Q: A glutamate stands out at this site on a bacterial SnoaL-like domain-containing protein, meeting the starting antibody Fv through both its side chain and its backbone.

The target sequence is: MKASVINQNSANETLIRELYRIAEEQDTQGFVDLFAEDGYFWDVSAGTKYYGQDIGKTVDVYATAFPDMHRELYDLYVLENENTVVVELSLNGTHKGPLELPSGTIPATNKTMQTPCCDVFKIENGKIKSFHCYTAATILLGQLGIF

The starting antibody is: VH: DVQLQESGPSLVKPSQTLSLTCSVTGDSVKRGKWSWIRKFPGNRLEYMGFVKHDDEIYYNPSLKSRISITRDTSKNQYYLDLNSVTTEDTATYYCANTGLRYWGQGTLVTVSA VL: DIVLTQSPATLSVTPGNSVSLSCRASQSIDLDLHWYQQKSHESPRLLIKYALLLASGIPSRFSGSGSGTDFTLSINSVETEDFGMYFCQQSDELPLTFGGGTKLEIK

In silico complex, binder last:
């Protein structure tokens, strides 16, 4: 008997992989549409939460600053009993446009980022209820030559 | 909300170039992937190709020598040019955004002498 | 090109009953299968993404299942507004391809 492939794909994993595909394509409205009506994106290192259509700014800001933005996923952990997905990744790109942060705007430096990030998702009814984005901001700012 | 609207001629003569415009509101063509799809009489759908935010293009090999897809970010539009049309190109043409989530209403183009 | 085969070509149902529509791929496409509805004189409307995910604004009576080569769209308690064409689409490789469709009609 050939060993059956146990399909570990879940709706939660599928949803989160869709989120990264959408972000990779810079599909801002598609990104927003994956969130619950009262869901939010928390840019933890910037200290800002985004709700509703404002969630799209998290794609637009980085797409403007890094037109070649690429997210390399290292590991994806599905905690089904907790409706939680955790992703370890890097944010990659060349700083070719203004990076508009709550703390100020960083003009294009033409430097490359390869910045570790950890994303934590809570999911309800097939939609993202919360997305906590833990970007290694010290590494990012160092790579851009800010300090 | 994202909306797409096709415009262009409804009748094209054989051997001419079919040229269509997709006008986009509620999103920007400078981001994402922007597609053309057509539906033949008899309900067969054919993916024609895309232009992407970094100007990467894809054309279905069945159309590769005849098709061009371009964009104009200042007008928030993208375009289809299909050269050397025949009656076999009679179809309803749709534009669609990344992931084919939102489609235009479609425009019927008839190729006839 | 990946061929998607939909069956049945036509499905007649009395409103209130449940139906299932089939889509089969010529090779494994994992979960890269999407479902659309198209009513007469309307543009296609996305129902299900990646085999399993209900699109925004789509009623919960719609659901998707399957992976690999065999996929199903289920409609619980069909309503009169559900009649029309249904087609599947794969995104595993270019060119993107579509199934031939299933017409859902009143019995």
């Amino acid at each position: 008997m050939k060993a059956s492939v146990i399909n570990q794909n879940s709706a939660n994993e599928t949803l989160i992989r869709e989120l990264y595909r959408i972000a990779e394509e810079q599909d801002t409205q598609g990104f927003v549409d994956l969130f619950a009506e009262d869901g939010y994106f928390w840019d933890v290192s910037a200290g800002t939460k985004y709700y509703g259509q404002d969630i799209g700014k998290t794609v637009d800001v980085y797409a403007t600053a890094f037109p070649d933005m690429h997210r390399e996923l290292y590991d994806l952990y599905v905690l089904e009993n907790e409706n939680t997905v955790v992703v370890e990744l890097s944010l990659n790109g060349t700083h070719k446009g203004p990076l508009e942060l709550p703390s100020g705007t960083i003009p294009a430096t033409n430097k490359t980022m390869q910045t570790p990030c950890c994303d934590v998702f809570k999911i309800e009814n097939g939609k993202i209820k919360s997305f906590h984005c833990y970007t290694a901001a010290t590494i990012l700012l160092g790579q851009l030559g800010i300090f | 909300d994202v909306q797409l609207q096709e415009s262009g001629p409804s009748l094209v003569k054989p051997s001419q170039t079919l040229s269509l415009t997709c006008s986009v509101t509620g999103d920007s063509v400078k981001r994402g992937k922007w597609s053309w799809i057509r539906k033949f009489p008899g309900n067969r759908l054919e993916y024609m190709g895309f232009v992407k935010h970094d100007d990467e293009i894809y054309y279905n090999p069945s159309l590769k020598s005849r098709i061009s897809i371009t964009r104009d970010t200042s007008k928030n539009q993208y375009y289809l040019d299909l050269n050397s049309v025949t009656t076999e190109d009679t179809a309803t043409y749709y534009c669609a955004n990344t992931g084919l989530r939102y489609w235009g209403q479609g425009t019927l183009v008839t190729v006839s002498a | 090109d990946i061929v998607l085969t939909q069956s049945p070509a036509t499905l007649s149902v009395t409103p209130g009953n449940s139906v299932s529509l089939s889509c089969r791929a010529s090779q494994s496409i994992d979960l890269d299968l999407h479902w659309y509805q198209q009513k007469s004189h309307e543009s296609p409307r996305l129902l299900i993404k990646y085999a399993l995910l209900l699109a925004s604004g789509i009623p919960s009576r719609f659901s998707g299942s399957g992976s690999g080569t065999d996929f199903t769209l289920s409609i619980n308690s069909v309503e009169t507004e559900d009649f029309g064409m249904y087609f599947c689409q794969q995104s595993d490789e270019l060119p993107l391809t579509f199934g031939g469709g299933t017409k859902l009609e009143i019995k």

How do they fit together?

A: Structures and outcomes here are computed rather than measured, with each change in binding reflecting how a model rates the variant's predicted interface. Numbering runs sequentially along each chain.

That glutamate, target E25, forms a salt bridge with heavy-chain K33 and a backbone hydrogen bond with heavy-chain G32. Other target acids also find basic partners: D60 pairs with heavy-chain R31, D27 with heavy-chain R101, and E18 with light-chain K49. Light-chain Y50, L52 and L53 lie along the target helix spanning A11 to R21.

Q: What does heavy-chain R31P + light-chain D32E do?

A: It is predicted to weaken binding, so the starting antibody remains the working design. Heavy-chain R31, in CDR-H1, rests against target Q26 while pairing with D60. Proline removes the charge and restricts the backbone. Light-chain D32, in CDR-L1, has no lasting target contact. The candidate cannot be placed reliably, so losing the salt bridge is only a plausible explanation.

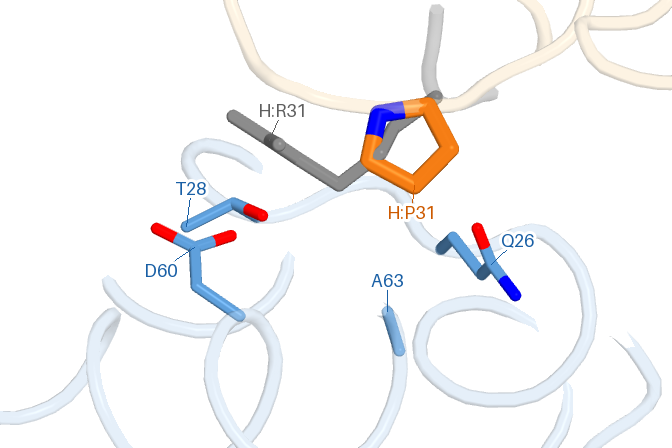
Heavy-chain R31P is overlaid on the earlier pose, with the old side chain gray, the new one orange, and target Q26, T28, D60 and A63 blue. Here and below, any dashes link polar atoms that lie close in one sampled model; only those that persist from model to model count as bonds in the text.

Q: And heavy-chain R31M + heavy-chain Y102F?

A: This pair is predicted to weaken binding sharply. Methionine is long and flexible but cannot form a salt bridge with target D60. In CDR-H3, phenylalanine lacks the hydroxyl of Y102, which hydrogen-bonds to target D33. Either loss could matter, and the new pose is uncertain.

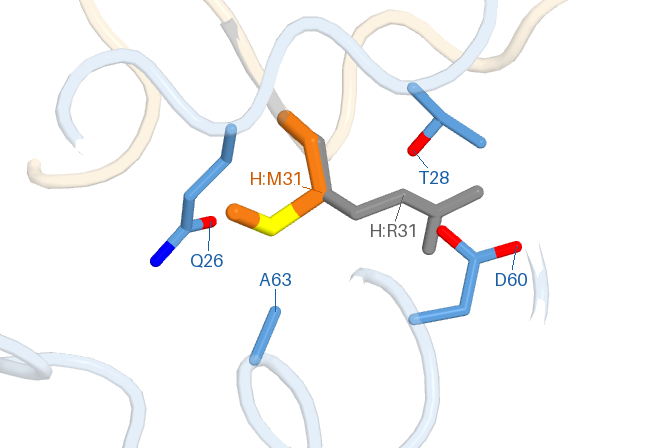
Heavy-chain R31M is laid onto the earlier pose beside target Q26, T28, D60 and A63.

Q: How does heavy-chain H53F + light-chain Y50S fare?

A: It is predicted to strengthen binding and becomes the working design. In CDR-H2, phenylalanine lies against target Q26 as histidine does, but with a less polar ring. In CDR-L2, serine trades tyrosine's packing against target T14, E18 and R21 for a hydrogen bond to E18. New packing also appears between heavy-chain R31 and target D60, heavy-chain R101 and target G30, and light-chain K49 and target E18. Neither edit can be credited alone.

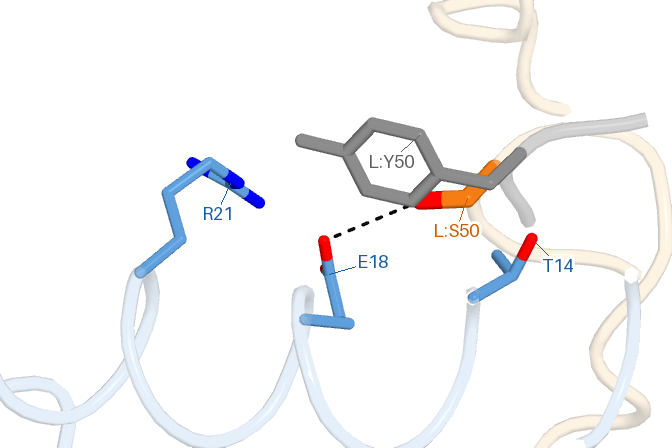
Light-chain Y50S appears with target T14, E18 and R21.

Q: What about heavy-chain K52H + light-chain S50R?

A: Predicted binding weakens greatly. Heavy-chain K52, in CDR-H2, has no regular target partner, while light-chain S50 hydrogen-bonds to target E18. Arginine might seem suited to that acid, but target R21 is also close, so crowding or repulsion is possible. Without a dependable pose, that remains an inference.

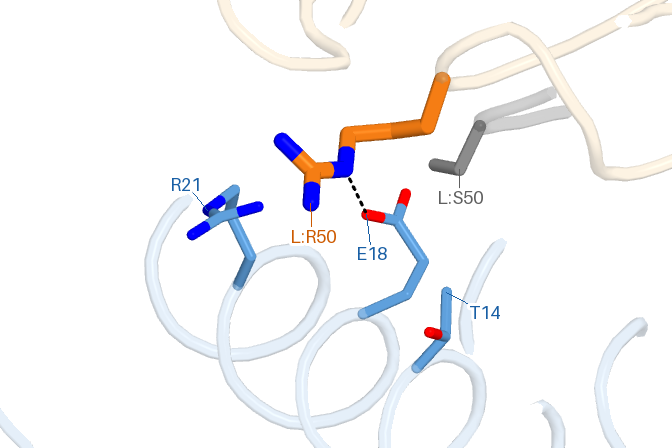
Light-chain S50R is shown near target T14, E18 and R21.

Q: What happens with heavy-chain F53Y + light-chain L53R?

A: This candidate is also predicted to weaken binding substantially, and its placement is unresolved. Light-chain L53, in CDR-L2, sits against target T14, L15 and E18. Arginine would bring a charge onto that partly nonpolar patch. The heavy-chain edit adds a hydroxyl to the ring beside target Q26 and may contribute too.

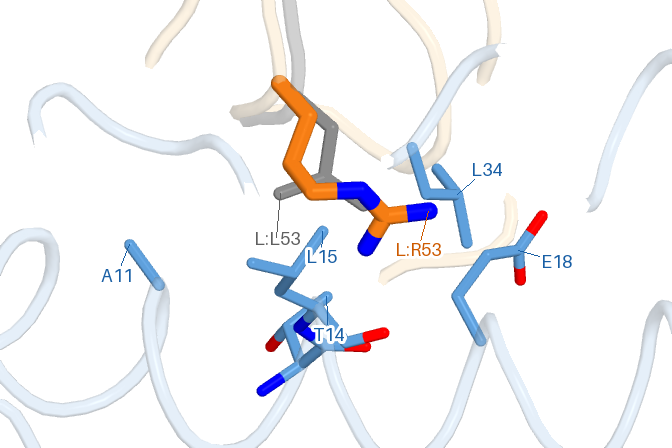
Light-chain L53R is superimposed on the earlier pose near target A11, T14, L15, E18 and L34.

Q: And heavy-chain R101I + light-chain L53I?

A: A large weakening of binding is predicted. Heavy-chain R101, in CDR-H3, forms salt bridges with target E18 and D27, which isoleucine cannot do. The light-chain edit stays hydrophobic but branches closer to the backbone, perhaps fitting the target helix less well. No trustworthy pose shows the new contacts.

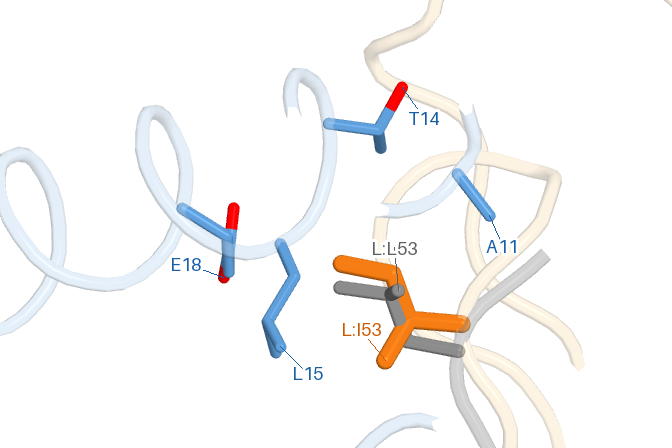
Light-chain L53I is drawn with target A11, T14, L15 and E18.

Q: What comes of light-chain A51V + light-chain L94D?

A: Together they are predicted to strengthen binding, and both join the working design. One enlarges a CDR-L2 side chain, and the other makes a hydrophobic CDR-L3 position acidic. Neither position consistently touches the target before or after. Heavy-chain F53 gains packing against target E25, while heavy-chain R101 loses its salt bridge to target D27. The contacts do not readily explain the gain.

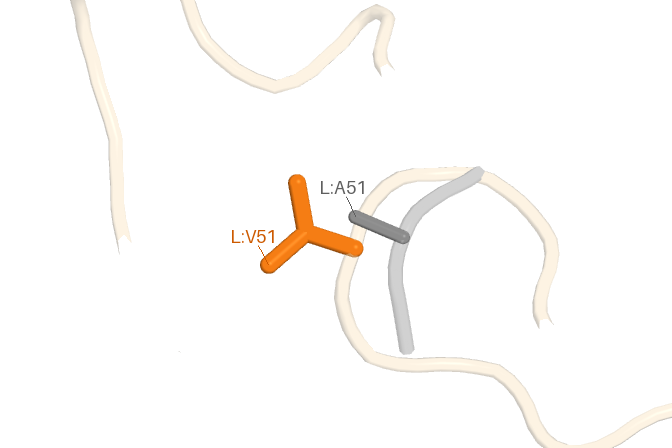
Light-chain A51V is shown with no target residue close enough to draw.

Q: What does heavy-chain R31T + heavy-chain F53L do?

A: It is predicted to weaken binding severely. Threonine is short and uncharged, so it cannot reproduce arginine's salt bridge with target D60. Leucine removes the flat ring that lies against target E25 and Q26. Both losses may count, though the candidate has no reliable placement.

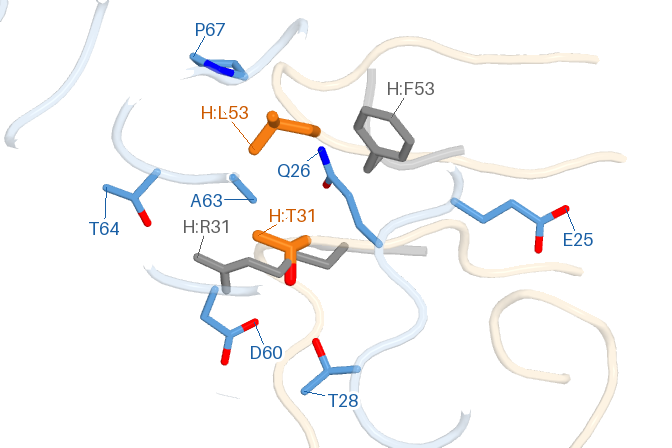
Heavy-chain R31T + heavy-chain F53L is shown among target E25, Q26, T28, D60, A63, T64 and P67.

Q: How about heavy-chain T98F + light-chain K49Y?

A: That pair is predicted to weaken binding. In CDR-H3, threonine fits against target E25 and D27, whereas phenylalanine keeps only E25. In the light-chain framework, tyrosine retains lysine's packing against target E18 and also reaches L34. Despite other gains, including a hydrogen bond from heavy-chain N97 to target D27, target E25 loses its backbone bond with heavy-chain G32 and its contact with heavy-chain F53. Added bulk may disturb the fit there.

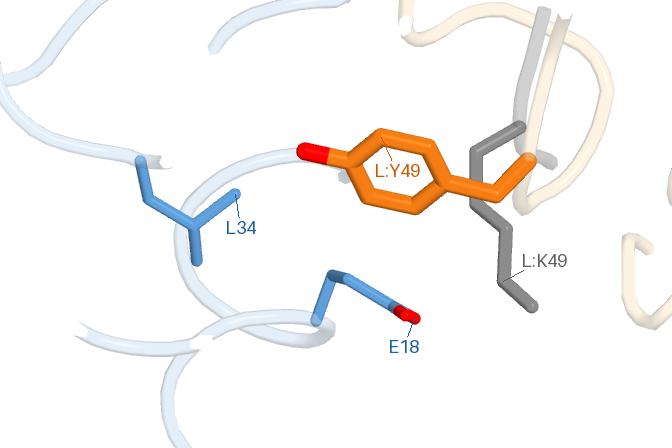
Light-chain K49Y appears beside target E18 and L34.

Q: And heavy-chain V29I + light-chain S50Y?

A: Binding is predicted to strengthen, and this becomes the working design. Where serine now only grazes target T14, E18 and R21, the restored tyrosine lies against all three and hydrogen-bonds to R21. Heavy-chain R31 picks up target A63, although some contacts go, including the bond from heavy-chain Y102 to target D33. Fuller coverage of the helix may explain the gain, but heavy-chain V29I, with no lasting contact before or after, could help by shaping CDR-H1.

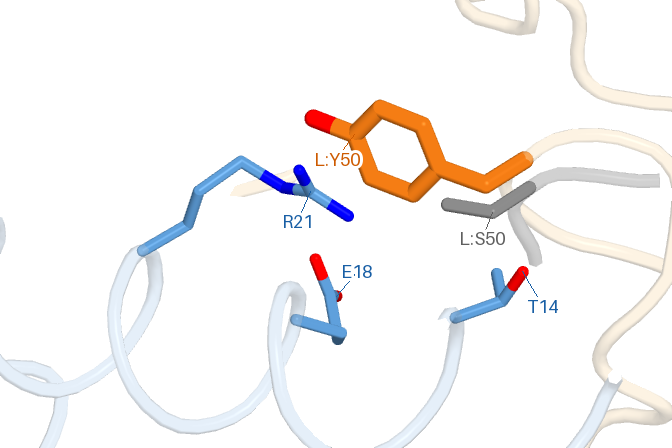
Light-chain S50Y is drawn with target T14, E18 and R21.

Q: How does heavy-chain D54N + light-chain D92E fare?

A: Predicted binding is about the same, so neither edit is kept. One removes a CDR-H2 charge and the other lengthens a CDR-L3 acid, both at positions without a regular target partner. Heavy-chain K52 gains a salt bridge with target E25, while heavy-chain R31 loses its contact with target A63.

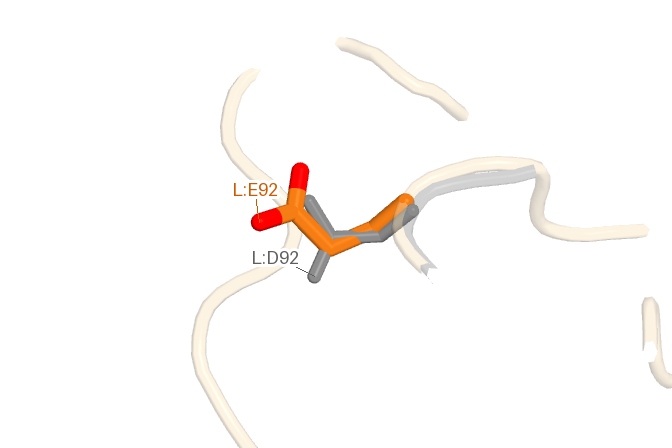
Light-chain D92E appears with no target residue near enough to draw.

Q: What about heavy-chain D55G + light-chain D92E?

A: It leaves predicted binding essentially unchanged, and the working design stands. Glycine removes another acidic side chain from CDR-H2, but neither edited position consistently meets the target before or after, which may be why the pair is tolerated.

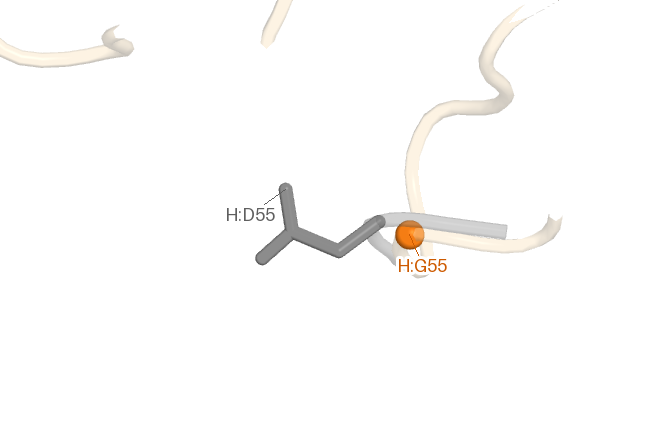
Heavy-chain D55G is shown without any target residue in drawing range.

Q: What happens with light-chain L53Y + light-chain S56F?

A: These CDR-L2 edits are predicted to weaken binding greatly. Tyrosine keeps target L15 and reaches L34 but gives up leucine's contacts with T14 and E18. Phenylalanine loses serine's hydrogen bond to target K127, making a backbone hydrogen bond with target D33 instead. The pose shifts, perhaps to accommodate the rings, and heavy-chain G32 exchanges its backbone bond with target E25 for one with Q26.

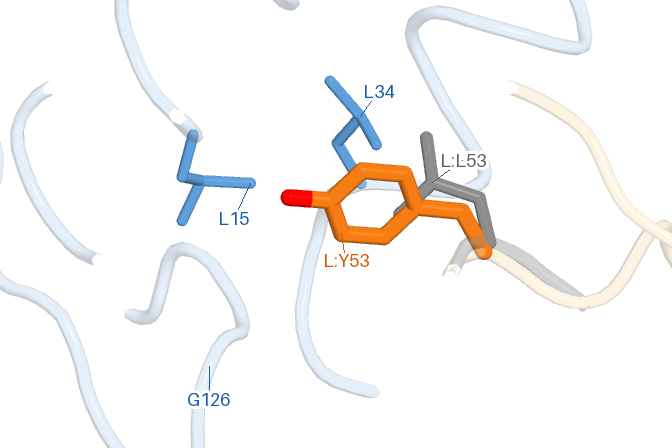
Light-chain L53Y is shown near target L15, L34 and G126, with the old antibody laid onto the new pose.

Q: And heavy-chain R31S + light-chain Y50F?

A: Much weaker binding is predicted. Heavy-chain R31 now touches target Q26 and A63, pairs with D60 and hydrogen-bonds to T64, a span serine is unlikely to cover. Phenylalanine keeps the light-chain ring but lacks a hydroxyl to offer target R21. With the pose uncertain, either loss is a possible cause.

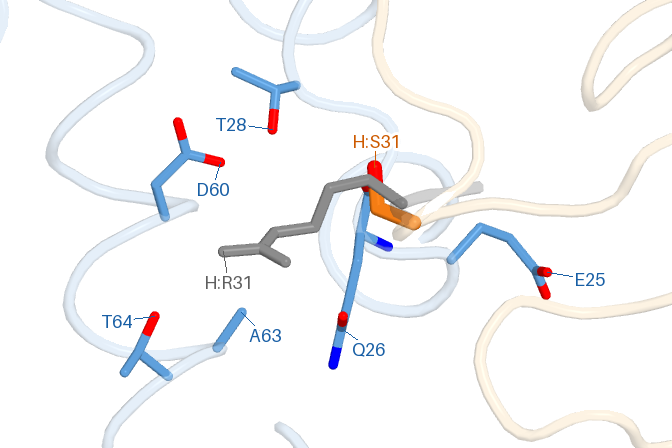
Heavy-chain R31S is overlaid on the earlier pose with target E25, Q26, T28, D60, A63 and T64.

Q: Which design comes out best overall?

A: It carries heavy-chain V29I + heavy-chain H53F + light-chain A51V + light-chain L94D, with light-chain Y50 restored. It is predicted to bind far more strongly than the starting antibody, with moderate confidence in the interface.

Its sequence is: VH: DVQLQESGPSLVKPSQTLSLTCSVTGDSIKRGKWSWIRKFPGNRLEYMGFVKFDDEIYYNPSLKSRISITRDTSKNQYYLDLNSVTTEDTATYYCANTGLRYWGQGTLVTVSA VL: DIVLTQSPATLSVTPGNSVSLSCRASQSIDLDLHWYQQKSHESPRLLIKYVLLLASGIPSRFSGSGSGTDFTLSINSVETEDFGMYFCQQSDEDPLTFGGGTKLEIK

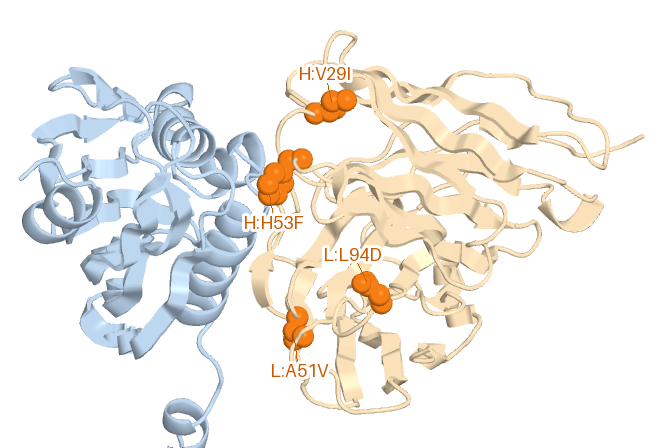
The whole final complex shows the target in pale blue and the antibody in pale orange, with side chains that differ from the start as orange spheres.

Q: What does this target want from a binder?

A: The predictions favor basic side chains facing its acids: heavy-chain R31 at target D60, heavy-chain K33 at target E25, and heavy-chain R101 at target E18 and D27. Around target E25, they favor backbone bonding from heavy-chain G32, the ring of heavy-chain F53 and the compact heavy-chain T98. Light-chain Y50 and L53 supply aromatic and aliphatic packing along the target helix, though serine at light-chain 50 also appears in an improved candidate, and the small, polar light-chain S56 meets target K127.

They disfavor uncharged replacements for those two arginines, arginine at light-chain 50, replacing light-chain L53, and bulky rings at heavy-chain 98 or light-chain 49 and 56. Because every candidate pairs two edits, each single-position preference remains an inference.